# A helical minibinder against a Bacteroidota pyridoxamine 5'-phosphate oxidase domain protein

The starting design was a 94-residue helical minibinder that laid its third and fourth helices against the target, a Bacteroidota protein containing a putative pyridoxamine 5'-phosphate oxidase domain. Every structure and every effect on binding described here came from computation, and none was measured.

Target sequence: MKIEPVNTQIIKYIKENKVFTLATSFQNIPYSAICFYAYHMSENYFVFTSDKRTKHVSDFLIQPFVAGSIYKKQNTIASVKGLQFTGKIILDLSAAEKENIEQLYHCTFPFTKKMKLSLWMLKPLYFKLTDNSLGFGKKIKWKSLNLNQHTH

Starting binder sequence: NEDFQEFLDAMIKALQEIIPNEVSPEAVEQAEEIVEEVKEEENPEEIDPDQVMIQILEILVAAADSEEEMDKAIEAFEELYDEYEELKKAKEAQ

Backbone model:
Amino acid sequence: MKIEPVNTQIIKYIKENKVFTLATSFQNIPYSAICFYAYHMSENYFVFTSDKRTKHVSDFLIQPFVAGSIYKKQNTIASVKGLQFTGKIILDLSAAEKENIEQLYHCTFPFTKKMKLSLWMLKPLYFKLTDNSLGFGKKIKWKSLNLNQHTH
Amino acid sequence: NEDFQEFLDAMIKALQEIIPNEVSPEAVEQAEEIVEEVKEEENPEEIDPDQVMIQILEILVAAADSEEEMDKAIEAFEELYDEYEELKKAKEAQ
Repeated sequence: MKIEPVNTQIIKYIKENKVFTLATSFQNIPYSAICFYAYHMSENYFVFTSDKRTKHVSDFLIQPFVAGSIYKKQNTIASVKGLQFTGKIILDLSAAEKENIEQLYHCTFPFTKKMKLSLWMLKPLYFKLTDNSLGFGKKIKWKSLNLNQHTH
Repeated sequence: NEDFQEFLDAMIKALQEIIPNEVSPEAVEQAEEIVEEVKEEENPEEIDPDQVMIQILEILVAAADSEEEMDKAIEAFEELYDEYEELKKAKEAQ
């Protein structure tokens, strides 16, 4: 296997949620937006929609490295969970990849099937899940091996 | 466009009557303000109904306390969107 698999607890948390906060930047000035996402488990990528005219899209069209978080409100400190991530927006998609992300997004959100949406692929580089239910302050991490290719 | 205004009115009604049982009152009020701003836009052809729908749902889902609340908000607005699309298609066929 050329890519280390994402821990099942991280995948579970991603699949339990539908919205992330995306952090973009341009010239060291950060910006953030809330986006609906779909997640492809086996290929490990996010798909989200955002209008081409928004600030965060203009940011990542120039500088595609992003960060973000997924946080679901919890009733107690002991049940608090949160996922932080970094990643890269993949701008040069093949026709097949564009079709695949459209299928994934529309299958995840069936109400979008009749809409004409601008869809974006985000490839994660790093995950950190904080999950107090596994032990107070327990963290589970994943790092992409793409920057440290194990194939030489 | 009268069909788009009817869609916006239906969204307001859903936010006031259906959605308050599913999400916080603050998120509902924020969503209503967005719809009201869209209704006041002088150039309605520059407004993308798909983006309005997505923006409203992103707010409601981010504020939802459970997966069930998220799903119910999505279902309610999906029904409104389907009705709008049917009206739009019937008009284009004439």

Helix 3 supplied Met53, Ile54, Leu57 and Val61 to a hydrophobic patch built around the target's Phe36, Phe111 and Met115. Helix 4 added Ile74, Glu78 and Tyr81 along the same patch. The binder's Asp50 and Glu58 hydrogen-bonded to the target backbone at Lys116 and Phe36, respectively. Farther out, binder Asp65 formed a salt bridge with target Lys73, and binder Asp82 formed one with target Lys114.

Each mutant was made from the best design at that point, the parent, and compared with it. Changes are always in the binder.

## The hydrophobic patch and its border

V61Q/Y81R lowered computed binding. In the parent, Val61 had rested against the target's Val19 and Phe36, and Tyr81 against its Met115. The mutant could not be placed reliably on the target, so its contacts were unknown. Both changes put flexible polar side chains on greasy surfaces, a plausible cost, though their shares could not be separated.

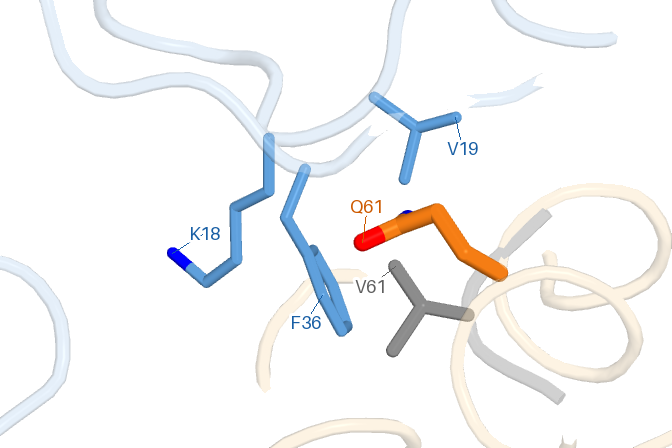
V61Q, with the mutant overlaid on the parent's pose, near target Lys18, Val19 and Phe36; the old side chain is gray, the new one orange and target residues blue. These views use one predicted model apiece and draw its polar contacts as dashes; the discussion ignores those that don't recur across predictions.

The mutant I54W/E78W was predicted to bind far more weakly. Ile54 had sat among the target's Phe36, Thr49, Phe111 and Met115, while Glu78 lay against Phe111. No dependable pose emerged. Tryptophan offers plenty of hydrophobic surface but needs room, and I suspect it overfilled the enclosed site at 54, although the one at 78 may have contributed.

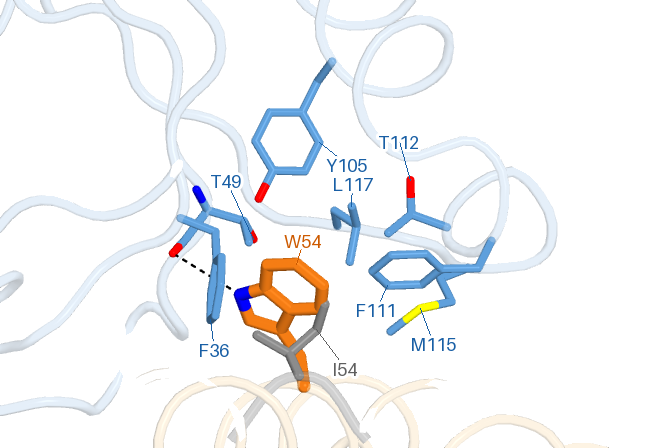
I54W among target Phe36, Thr49, Tyr105, Phe111, Thr112, Met115 and Leu117.

With Q51A, computed binding went up. The binder's Gln51 had leaned on the target's own residue 51, an aspartate, and alanine kept that contact. Elsewhere, binder Ile54 reached target Leu117, and binder Ile74 reached target Phe36. Trimming a polar side chain that was only packing may have let the helices settle closer, and alanine also suits a helix well. This mutant became the parent.

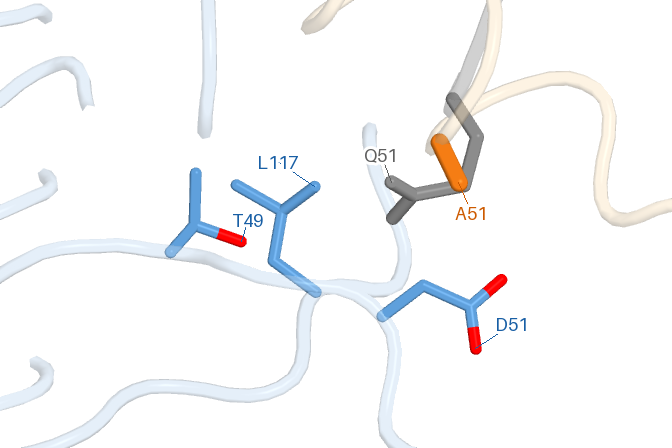
Q51A beside target Thr49, Asp51 and Leu117.

M53A/L57Q sent computed binding sharply down. The parent's Met53 only grazed the target's Met115, whereas Leu57 lay against both Phe36 and Phe111. The mutant had no trustworthy pose. An amide between those aromatic rings would give up water without finding good hydrogen-bond partners, making L57Q the likelier cause, but losing methionine could also have loosened the binder's own packing.

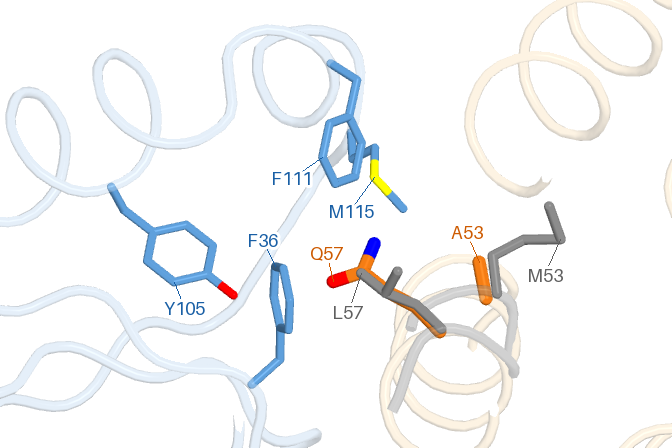
L57Q and M53A, with the mutant overlaid on the parent's pose, near target Phe36, Tyr105, Phe111 and Met115.

## The loop before helix 3 and the outer surface

P25K/E46K was predicted to bind more tightly. Position 25, in helix 2, had no lasting contact with the target as either residue. Position 46, in a loop, hydrogen-bonded through its backbone to the target's Arg53 both before and after.

The differences lay elsewhere. Binder Glu67 gained a salt bridge to target Lys18, and binder Phe77 met target Met115. Meanwhile the binder's Ile54, Val61 and Met70 lost touch with the target's Thr49, Val19 and Asn17, respectively. These contacts gave no clear explanation, especially as a lysine now sat near an arginine. Both changes were carried forward.

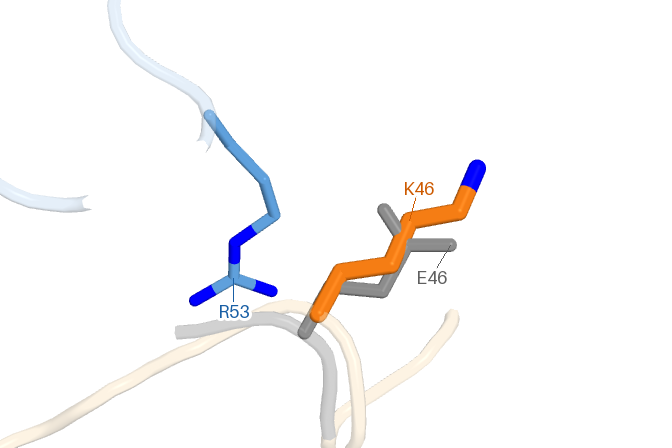
E46K next to target Arg53.

K88Q left computed binding essentially unchanged, and the parent stayed. Neither lysine nor glutamine at this helix 4 position held a contact with the target, so removing the charge presumably mattered little.

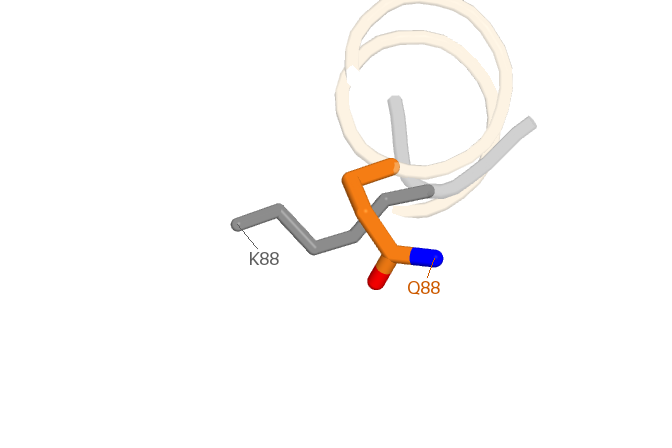
K88Q, with no target residue near enough to be drawn.

## Helix 3 along the target's strands

For L57K/E58P, computed binding fell steeply. Leu57 had covered the target's Phe36 and Phe111, and Glu58 had lain along Cys35 and Phe36 while bonding to the Phe36 backbone. The mutant's placement was too uncertain to read. Lysine would bring a charge onto the aromatic patch, while proline would remove the carboxylate and probably distort the helix. Either might have been enough.

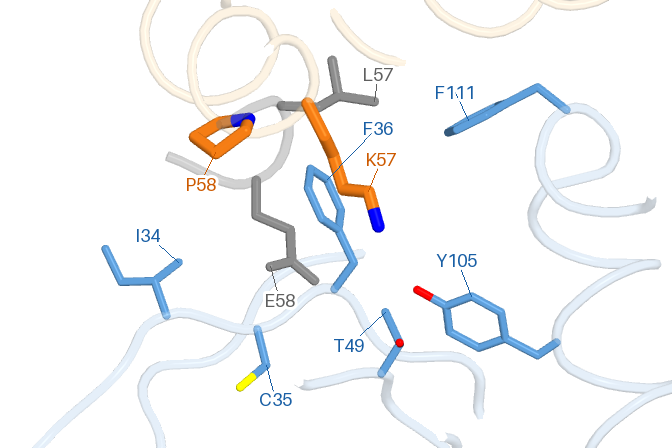
E58P and L57K facing target Ile34, Cys35, Phe36, Thr49, Tyr105 and Phe111.

A62L was predicted to bind much more weakly. Alanine had touched the target's Ile34, and leucine touched Val19 as well. Binder Met70 gained contact with target Lys18, but binder Ile54 lost target Leu117. The size of the drop was not obvious from these contacts. My reading is that leucine acted as a wedge where the helix ran close to the strands, disturbing the fit farther along.

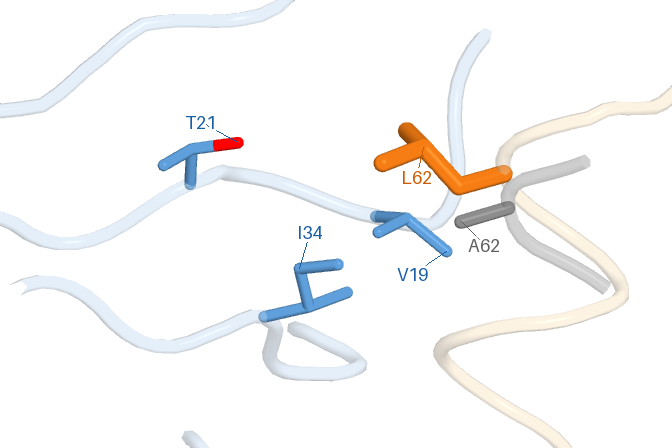
A62L against target Val19, Thr21 and Ile34.

Computed binding went down with A51Y/V61M. Where alanine had touched only the target's Asp51, tyrosine spread over Thr49, Ser50, Asp51 and Leu117, and hydrogen-bonded to Thr49 and the Ser118 backbone. Methionine at 61 kept valine's contact with target Phe36 and added Lys18 and Val19. Binder Ile54 also picked up target Phe36 and Thr49.

Helix 4, however, lost ground. Its Asp71 no longer formed a salt bridge with target Lys18, Ile74 left that same lysine, and Phe77 left target Phe111. Bulkier side chains on helix 3 may have levered helix 4 away, though neither change was tried alone. As with A62L, a richer set of local contacts did not translate into tighter predicted binding.

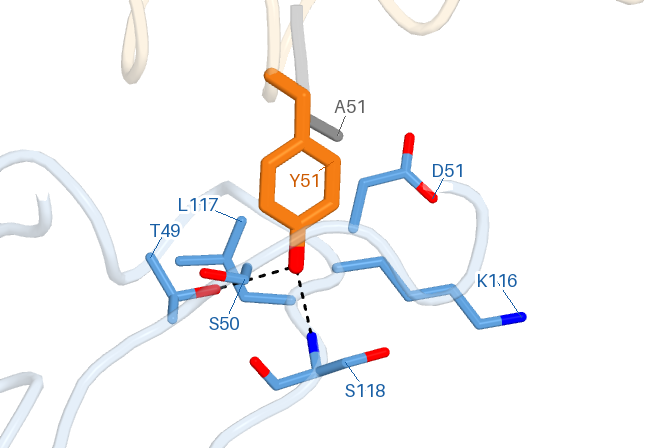
A51Y among target Thr49, Ser50, Asp51, Lys116, Leu117 and Ser118.

## The charged rim at the target's Arg53 and Lys18

V28T/K46E made no appreciable difference to computed binding, and was not kept. Position 28 stayed clear of the target. The restored Glu46 retained the backbone hydrogen bond to target Arg53 and added a salt bridge, while binder Met70 replaced Ile74 against target Lys18. An exposed ion pair competes with water and may be worth little. The result also cast doubt on Lys46 as the source of the earlier gain, although V28T complicated that comparison.

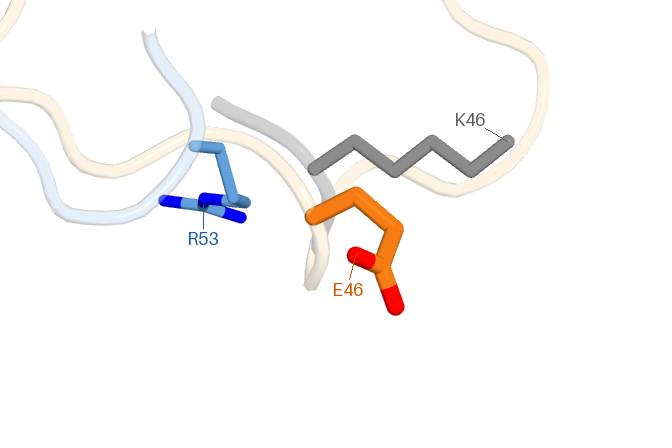
K46E next to target Arg53.

Q5V/M70E raised computed binding. Position 5, in helix 1, made no persistent target contact before or after. Met70 had only brushed the target's Lys18, whereas Glu70 formed a salt bridge with it, taking over from binder Glu67. Binder Ile54 also gained contacts with target Phe36 and Thr49. A well-placed carboxylate beside the hydrophobic patch is an appealing explanation, but an indirect effect of Val5 could not be excluded. This mutant became the parent.

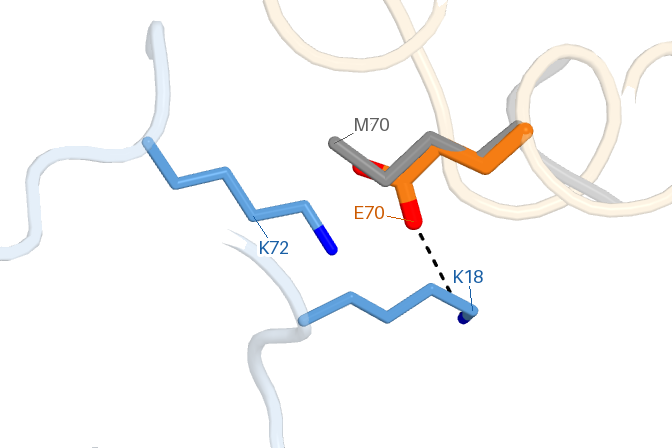
M70E near target Lys18 and Lys72.

After E67K, computed binding held about level. The parent's Glu67 only skimmed the target's Lys18 and Lys72, and the new lysine put a positive charge near Lys18. With Glu70 now pairing with that residue, position 67 was apparently dispensable, and a flexible lysine could probably ease the repulsion by turning toward solvent. The parent was retained.

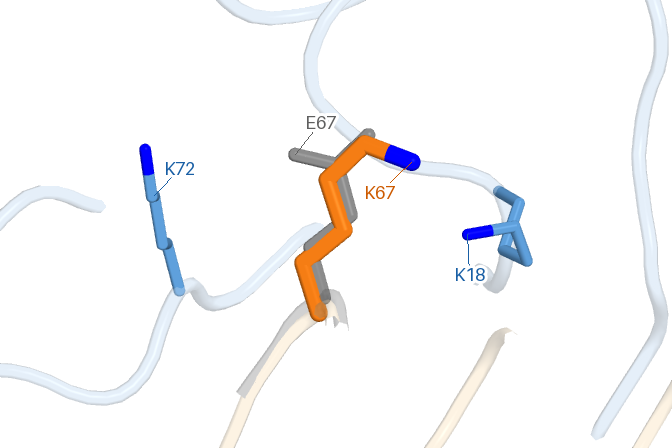
E67K near target Lys18 and Lys72.

D9Q/E67K was predicted to bind about as well as the parent, and did not replace it. Position 9, in helix 1, was out of contact either way. This time Lys67 made no stable target contact, and binder Asp71 lost its salt bridge to target Lys18, suggesting that this pairing was not essential with Glu70 present.

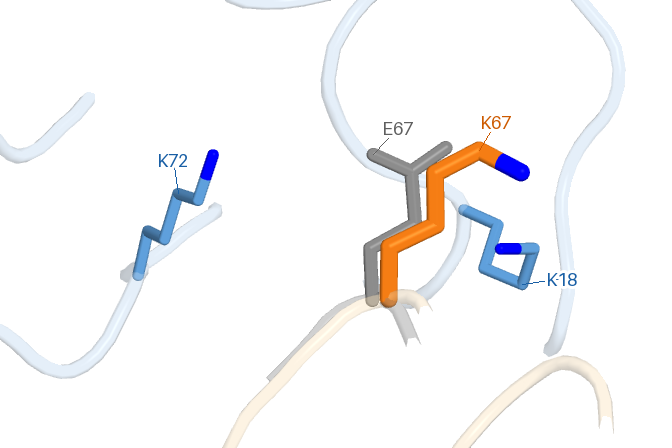
E67K, from the D9Q/E67K mutant, with target Lys18 and Lys72.

## The aromatic pair and the rim beside it

With E45A/L57W, computed binding dropped a long way. Glu45, in the loop, had made only glancing contact with the target's Arg53, while Leu57 sat on Phe36 and Phe111. No reliable pose was found. Tryptophan's bulk seems the more probable cause. Taken with the glutamine and lysine mutants, this suggested that position 57 needed both hydrophobicity and the right size, although each of those mutants carried a second change.

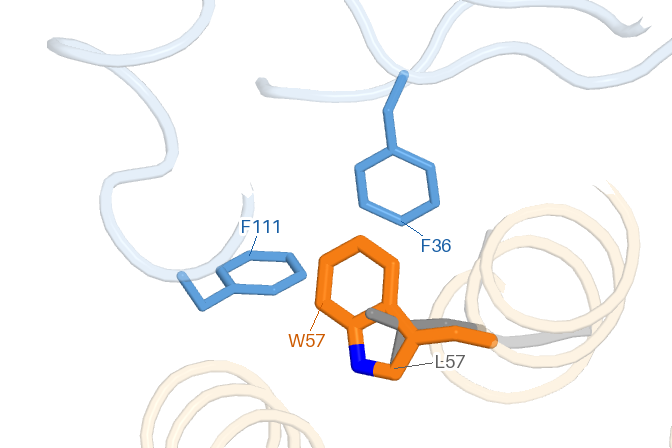
L57W against target Phe36 and Phe111.

K13S/E67K had no clear effect on computed binding, so the parent stood. Position 13, in helix 1, held no target contact as lysine or serine. Lys67 traded glutamate's faint contacts with target Lys18 and Lys72 for a like charge near Lys18, again apparently at little cost.

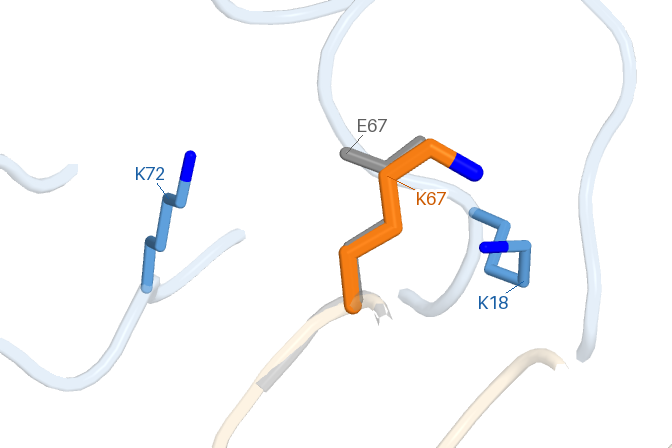
E67K, from the K13S/E67K mutant, with target Lys18 and Lys72.

## The interface as a whole

The best design carried Q5V/P25K/E46K/Q51A/M70E. It was predicted to bind far more tightly than the starting design, and its interface was modelled with confidence.

Final binder sequence: NEDFVEFLDAMIKALQEIIPNEVSKEAVEQAEEIVEEVKEEENPEKIDPDAVMIQILEILVAAADSEEEEDKAIEAFEELYDEYEELKKAKEAQ

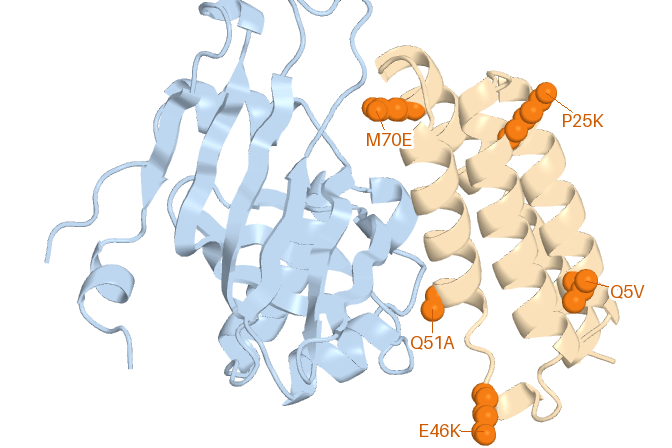
The final complex, with the target pale blue, the binder pale orange and side chains that differ from the start as orange spheres.

The predictions favored a close, hydrophobic fit over the target's Phe36, Phe111 and Met115. Binder Ile54, Leu57 and Val61 provided it with medium-sized aliphatic side chains, supported by Ile74, Phe77, Glu78 and Tyr81 on helix 4. Alanine was favored at binder positions 51 and 62, where the helix appeared to need clearance. Asp50 and Glu58 kept their hydrogen bonds to the target backbone, though neither was tested alone.

At the rim, the best model met the target's lysines with carboxylates: Glu70 and Asp71 for Lys18, Asp65 for Lys73, and Asp82 for Lys114. Charge seemed to matter little at binder positions 46, 67 and 88. The predictions argued against polar, charged or oversized side chains on the hydrophobic patch, proline within helix 3, and added bulk that gained local contacts while disturbing the fit elsewhere.